User: The target is a BlaI/MecI/CopY family transcriptional regulator from a Planctomycetota bacterium.

Target sequence: MLPVTDLQLDVLRVLWARGEAAVAEVCQDLSQQRQLAPTTVATLLSRLAKRGLVTHRSEGRRHLYRALLSETALREQVLDTVTEEVFDGDVAALVCQLLDARGVAPGDLDRVRQLIDGMDPEDGDDR

Starting nanobody, numbered sequentially along the chain: QVQLVETGGGLVQPGGSLKLSCAASGSLASFLRIGWYRQAPGKQRELVATMFSREPIISEDSVKGRFTISRDNAKNTVYLQMNSLKPEDTAVYYCNALDFYDYDLQYWGQGTQVTVSS

In silico complex, binder last:
Amino acid sequence: MLPVTDLQLDVLRVLWARGEAAVAEVCQDLSQQRQLAPTTVATLLSRLAKRGLVTHRSEGRRHLYRALLSETALREQVLDTVTEEVFDGDVAALVCQLLDARGVAPGDLDRVRQLIDGMDPEDGDDR
Amino acid sequence: QVQLVETGGGLVQPGGSLKLSCAASGSLASFLRIGWYRQAPGKQRELVATMFSREPIISEDSVKGRFTISRDNAKNTVYLQMNSLKPEDTAVYYCNALDFYDYDLQYWGQGTQVTVSS
């Protein structure tokens, strides 16, 4: 389970894509998939800011919001949490489970092989 | 109950350095973010620096280039290295973490005083 709701993630994706955005720009980017009032978007951004996940600066009469949480950091934290809590810190078990998963897209195994072949052998845990 | 314990505060001359430590009672993997807020007398508490996983964020422009945040997962500890300290950095520094699963649950340490004075 992600640490943010689907709606919060959609808002973050707008901020990641734009770098900075006002409420109106978030509304515009979400308009095809969600029918949100500007006041609803402003409340979402305010809640994300209170959680320390976004910040803002003033530009004239409006705020420009920027994500503090990056997509890379979110992915890494989710993996760290799952590794620690589900796999008892065993990264190799996590990787083996992922490679055994039937949801791996075509060609992804070849990419994983290439990545492993390029890795420093000292990074591995042979346990 | 998650506990956060700050150490490393104190009195330092302008231009000096301090390293704050925040030891968590459990794994840092239980937090979406962990970092440092500060509150100067008569001011609102402000975010100074935070870590999302291994990604450091320095939120205050006035401390960029002078403060560095880091973590040690094996010790469940987050550090704030403060260099080139100025009187304006005088504040109570609080460790703060956001729970990974509960969106509204934040944990706060008791705070450690940093005083920059001649």

Expert: All structures and outcomes discussed here are computed predictions, plausible but unconfirmed by measurement.

User: Consider F52->I in the binder. Is it predicted to raise, lower, or preserve binding?

Expert: Raise it, so this variant becomes the current lead. In CDR2, phenylalanine rests against target L53, L68 and L69, whereas isoleucine meets L69 and A73. Binder I57 also reaches target L68, although binder Q106 loses its hydrogen bond to target K50. The smaller, branched side chain may help the loop settle on this hydrophobic patch.

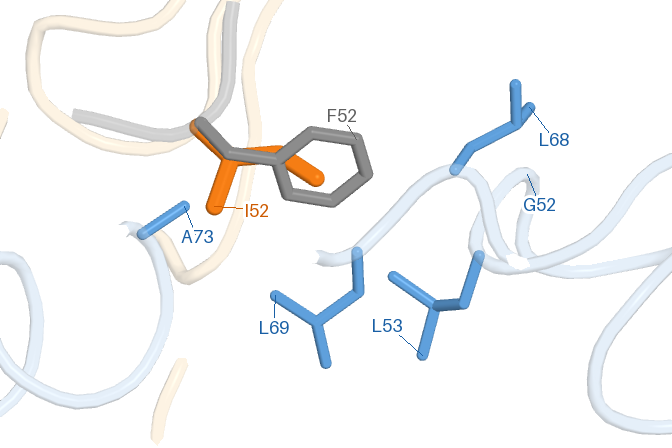
F52->I beside target L53, L68, L69 and A73, with the old side chain gray, the new one orange and target residues blue. Here and below, any dashes link polar atoms that lie close in one sampled model; the text goes by what most predictions agree on, which may be fewer bonds.

User: Say we engineer in S30->R. Predicted gain, loss, or no real change in binding?

Expert: No real change, and the current lead stays. This CDR1 serine only grazes target E85, and so does arginine, which forms no salt bridge despite its complementary charge.

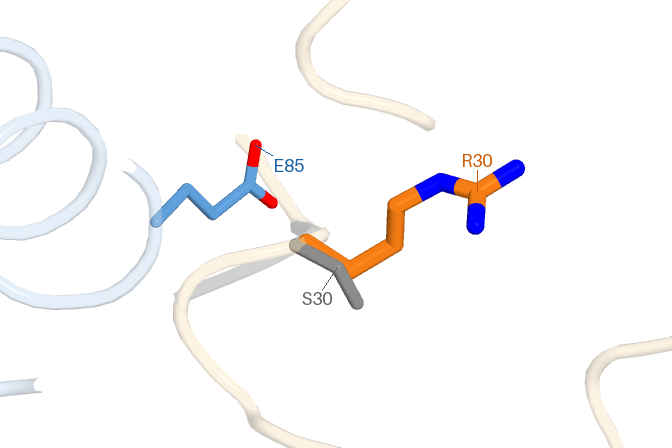
S30->R near target E85.

User: Is A29->R expected to increase affinity?

Expert: No; a large decrease is expected. In CDR1, alanine lies against target E84 and hydrogen-bonds through its backbone to target T81. With arginine, the binder cannot be placed reliably. The long side chain may be hard to accommodate even beside an acid, but the cause is uncertain.

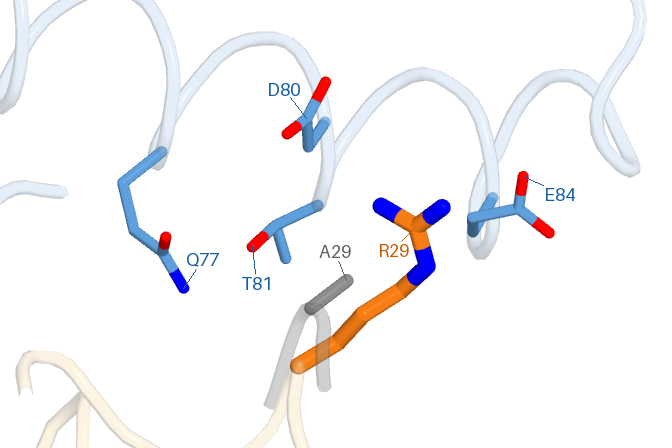
A29->R with target Q77, D80, T81 and E84.

User: Consider A29->H/S53->N/Y103->P. Does modelled binding rise, fall, or hold?

Expert: It falls. Binder H29 keeps the backbone bond to target T81 and adds one to Q77, while binder N53 loses serine's backbone bond to that glutamine. In CDR3, tyrosine lies against target T5 and R51 and bonds to R51 through its backbone, but proline only skims P3 and R51. That loss is a plausible cause, though the mutations are not separated here.

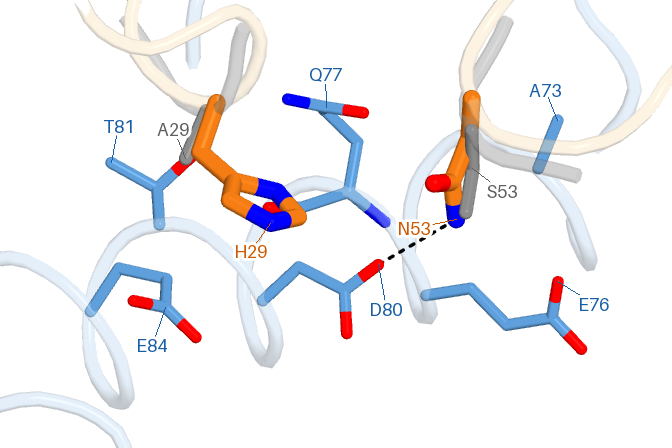
S53->N and A29->H with target E76, Q77, D80, T81 and E84.

User: Say we introduce A29->S/I52->F/Y103->E. Gain, loss, or no real change in predicted binding?

Expert: Loss. Binder E103 forms a salt bridge with target R51 and a hydrogen bond to Q8, but binder S29 lacks the backbone bond to target T81. Restoring phenylalanine undoes the earlier favorable mutation, and binder I57 and L98 come away from target L68 and L53, respectively. These costs may outweigh the new charge pair.

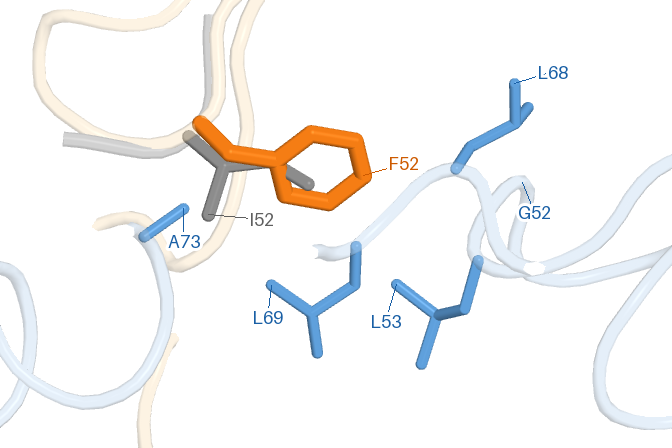
I52->F with target L53, L68, L69 and A73.

User: Is A29->H/L32->F/I57->Q expected to increase affinity?

Expert: Yes, an increase is expected, and this becomes the current lead. In CDR1, F32 keeps leucine's contacts with target P3 and L53 and extends to L69 and Q77. In CDR2, Q57 still lies against target L68 and now hydrogen-bonds to its backbone. Binder H29 has no lasting contact, giving up alanine's with target T81 and E84.

The binder also shifts, bringing its I52 onto target L53 and L68 and its S53 into a hydrogen bond with target E76. Broader aromatic packing and the new polar bonds could both help, but no single mutation can take the credit.

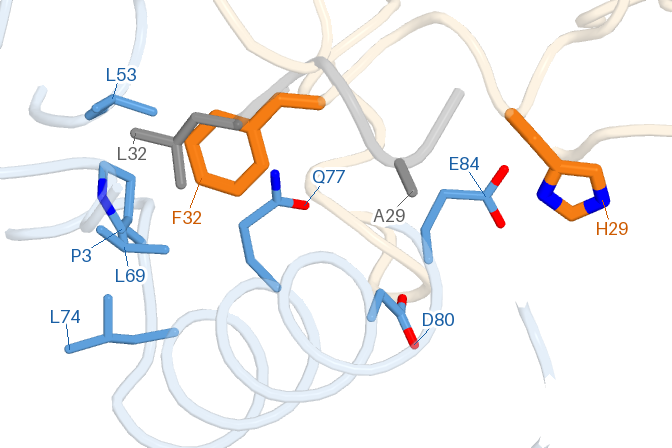
L32->F and A29->H with target P3, L53, L69, Q77 and E84.

User: Consider F32->N/I58->Y/Y103->D. Is it predicted to raise, lower, or preserve binding?

Expert: Lower it sharply, leaving no dependable bound arrangement. In the current lead, binder F32 covers the hydrophobic patch, binder I58 makes a backbone bond to target R66, and binder Y103 engages target P3, R51 and Q77. Swapping both rings for small polar groups probably removes important packing, though the individual effects are unknown.

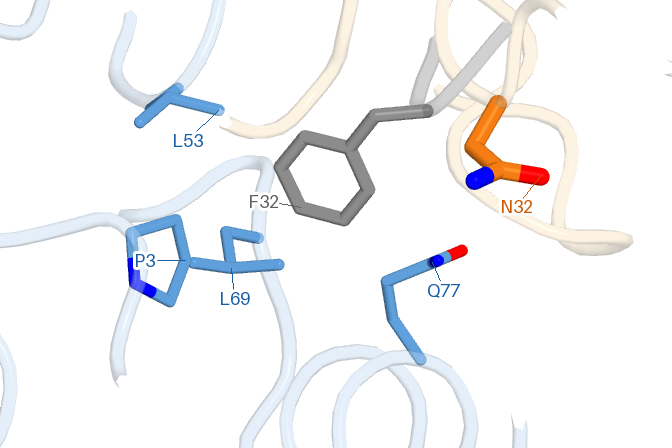
F32->N with target P3, L53, L69 and Q77.

User: Say we make Y103->P alone. Predicted gain, loss, or no real change?

Expert: A large loss. Proline retains the contact with target P3 and a backbone bond to R51, but loses tyrosine's packing against R51 and hydrogen bond to Q77. CDR1 gains contacts while binder I52 leaves target L53 and L68. Proline lacks tyrosine's reach and hydroxyl, and its rigidity may also distort CDR3.

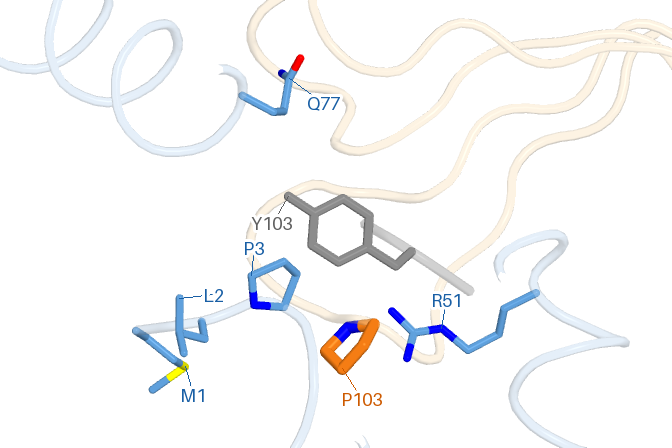
Y103->P with target L2, P3, R51 and Q77.

User: Is D104->L expected to increase affinity?

Expert: No; a steep decrease is expected. This CDR3 aspartate forms a salt bridge with target R51, which leucine cannot do, and the variant has no trustworthy placement. The charge pair likely helps anchor the loop.

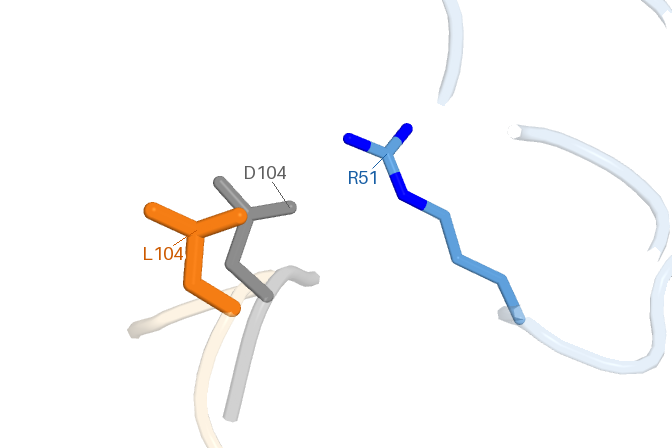
D104->L near target R51, with the variant overlaid on the earlier design's pose.

User: Consider S59->Y. Does computed binding rise, fall, or hold?

Expert: It falls a long way. This CDR2 serine sits against target L68, with its backbone bonded to target R66. How the tyrosine variant would dock is unclear, but a bulky ring may not fit where the chains approach so closely.

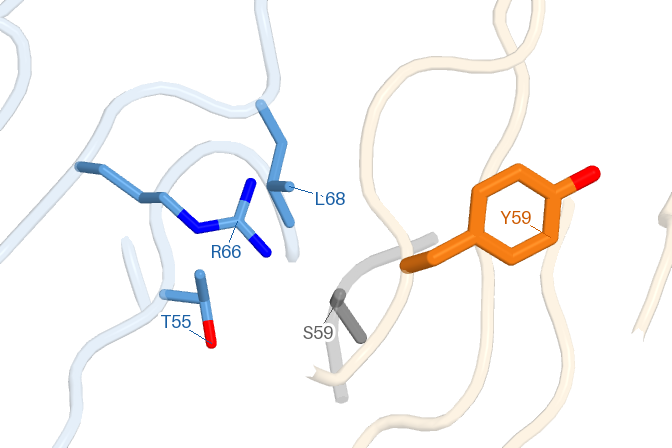
S59->Y with target T55, R66 and L68, overlaid on the earlier design's pose.

User: Say we engineer in L98->Q. Gain, loss, or no real change in predicted binding?

Expert: A large loss, with no convincing docked structure. This CDR3 leucine only brushes target R51, so direct contacts do not explain the result. It might support the loop's shape in a way polar glutamine cannot.

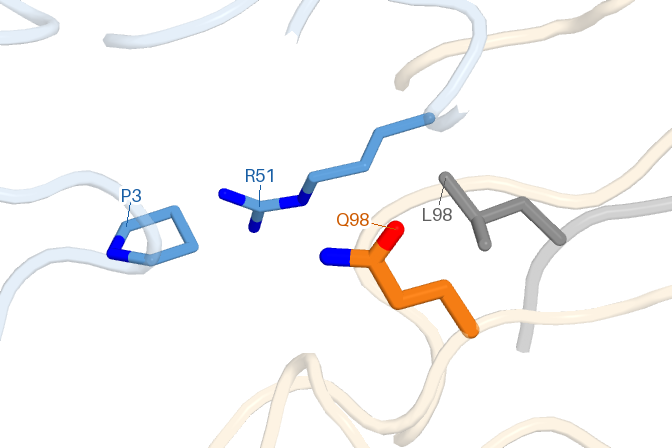
L98->Q near target P3 and R51.

User: Is E55->F expected to increase affinity?

Expert: No; a large decrease is expected. This CDR2 glutamate hydrogen-bonds to target S70 and touches T72, though it sits near the like-charged target E76. Phenylalanine lies against target T72, A73 and E76 but cannot make that bond, and binder I52 slips off target L53 and L68. The hydrogen bond and loop position seem to matter more than relieving the repulsion.

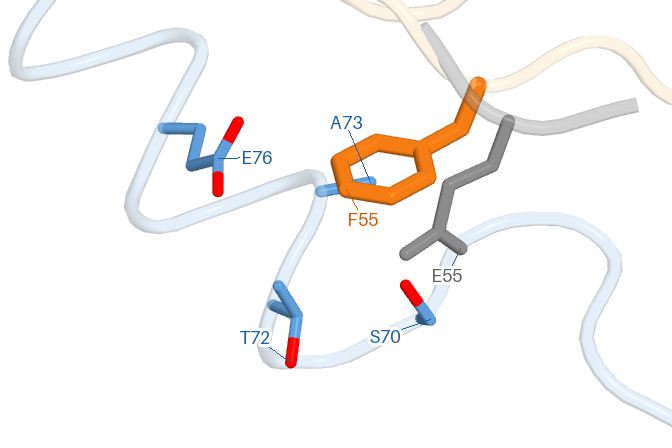
E55->F with target S70, T72, A73 and E76.

User: Consider F100->S. Is it predicted to raise, lower, or preserve binding?

Expert: Raise it, making this the current lead. In CDR3, serine keeps the backbone bond to target Q77 but sheds the ring's packing against Q77, D80 and T81. Binder Y103 gains contact with target L2, while some other contacts go, including binder Y101's hydrogen bond to target E85. The contacts alone do not explain the gain, but a small polar residue may suit this polar helix face better.

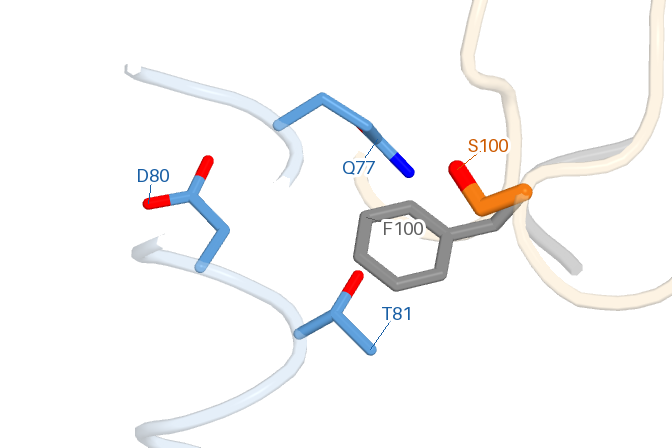
F100->S with target Q77, D80 and T81.

User: Say we introduce F32->T. Predicted gain, loss, or no real change?

Expert: A large loss. Threonine hydrogen-bonds to target Q77 but gives up the ring's contacts with P3, L53 and L69. Binder S59 and D61 also lose their bonds to target R66. A new polar bond apparently cannot make up for uncovering the hydrophobic patch.

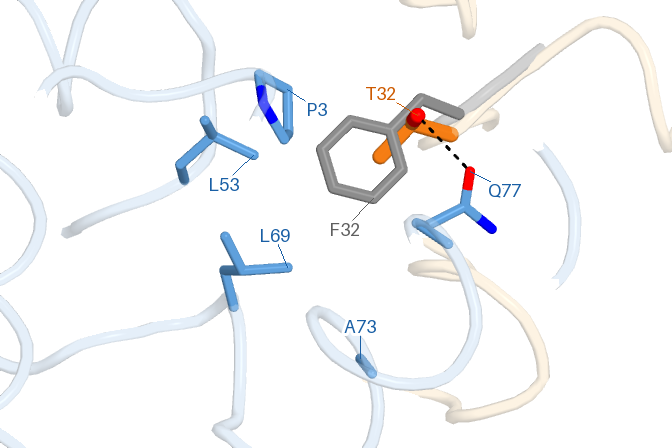
F32->T with target P3, L53, L69 and Q77.

User: Is Q106->L expected to increase affinity?

Expert: No; little change is expected, so the current lead stays. This CDR3 glutamine hydrogen-bonds to the backbone of target K50, which leucine hardly reaches. Binder Y101 also leaves target E85, suggesting that these contacts contribute little.

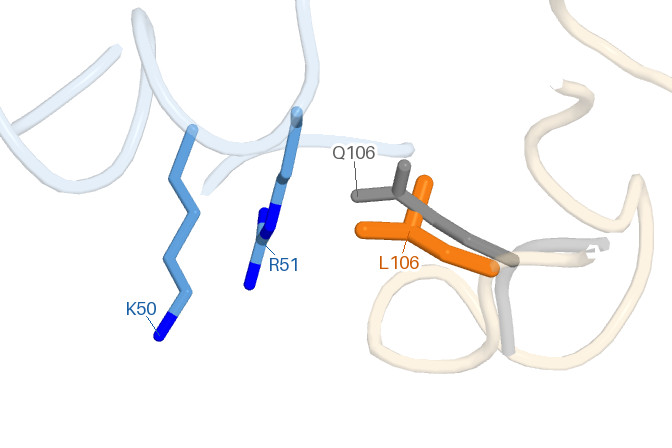
Q106->L with target K50 and R51.

User: Consider F32->S/T50->Q/I52->W. Does modelled binding rise, fall, or hold?

Expert: It roughly holds, and the variant is not carried forward. Binder S32 loses the ring's packing. In CDR2, Q50 hydrogen-bonds to the backbone of target G52, which threonine only grazes, and W52 meets target L69 and Q77 where isoleucine meets L68 and L69. The binder shifts, its H29 reaching target E85 and its F31 target D80. Tryptophan may partly replace the missing ring, but the compensation cannot be assigned to one mutation.

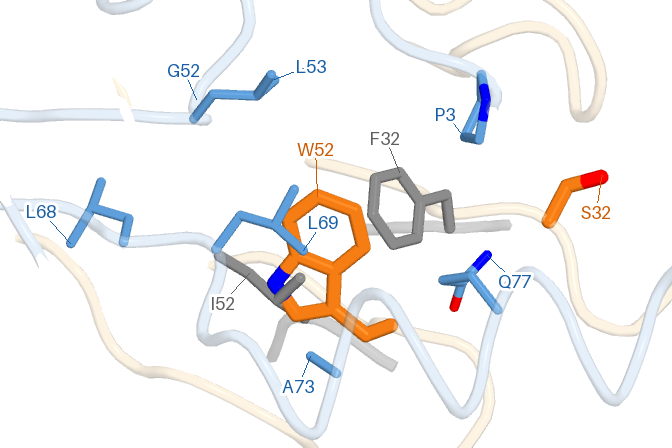
I52->W and F32->S with target P3, L53, L68, L69 and Q77.

User: Say we make S53->G/P56->A/Y103->L. Gain, loss, or no real change in predicted binding?

Expert: Loss. In CDR2, glycine gives up serine's contact with target A73 and hydrogen bond to E76, while position 56 makes no persistent contact either way. Binder L103 still meets target P3 and R51 but lacks tyrosine's contact with L2 and bond to Q77. Either missing hydrogen bond could matter, as could a more flexible CDR2.

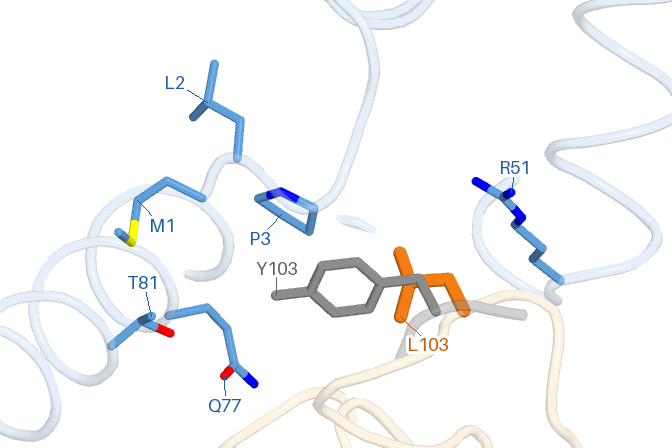
Y103->L with target L2, P3, R51 and Q77.

User: Is F32->L/S100->F/Y103->E expected to increase affinity?

Expert: No; a large decrease is expected. Binder L32 keeps target P3 and L53 but misses L69 and Q77, and binder F100 trades its backbone bond for packing against target P3, Q77, V78 and T81. Binder E103 forms salt bridges with target R47 and R51 but loses tyrosine's hydrogen bonds and its contacts with L2 and P3. Again, new charge pairs appear unable to offset the accompanying changes.

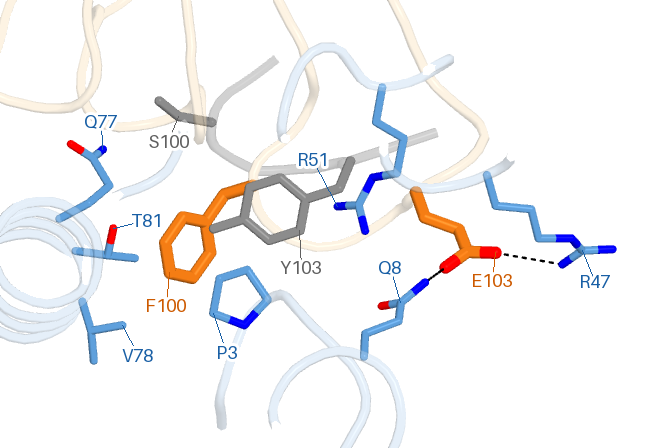
Y103->E and S100->F with target P3, R47, R51, Q77 and T81.

User: Which design comes out best overall?

Expert: The one carrying A29->H/L32->F/F52->I/I57->Q/F100->S. It is predicted to bind far better than the starting nanobody, with moderate confidence in the modelled interface.

Its sequence: QVQLVETGGGLVQPGGSLKLSCAASGSLHSFFRIGWYRQAPGKQRELVATMISREPQISEDSVKGRFTISRDNAKNTVYLQMNSLKPEDTAVYYCNALDSYDYDLQYWGQGTQVTVSS

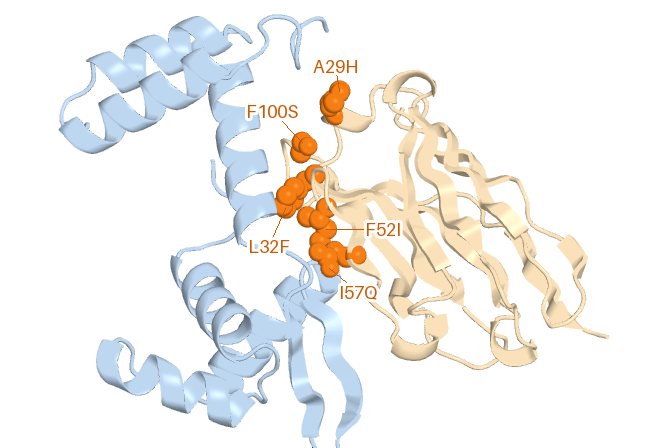
The whole final complex, with the target pale blue, the binder pale orange and side chains that differ from the start as orange spheres.

User: What does this target want from a binder?

Expert: The predictions favor hydrophobic cover for target P3, L53, L68 and L69, supplied by an aromatic ring at binder position 32 and a branched aliphatic side chain at 52. Around that patch they favor binder Y103 spanning target L2, P3, R51 and Q77, an acid at binder 104 facing target R51, and binder E55 bonding to target S70. Small polar residues suit binder 59 and 100, and leucine suits 98.

Binder S53 and Q57 add hydrogen bonds, and salt bridges join binder R54 to target E76 and D80 and binder D61 to target R66, though none of these is examined alone. Binder 30 and 106 appear more tolerant.

In the binder, the predictions argue against arginine at 29, proline at 103, bulky rings at 59 or 100, a polar residue at 98, and hydrophobic replacements for E55 or D104. They also disfavor shrinking F32 unless other mutations compensate for its lost packing.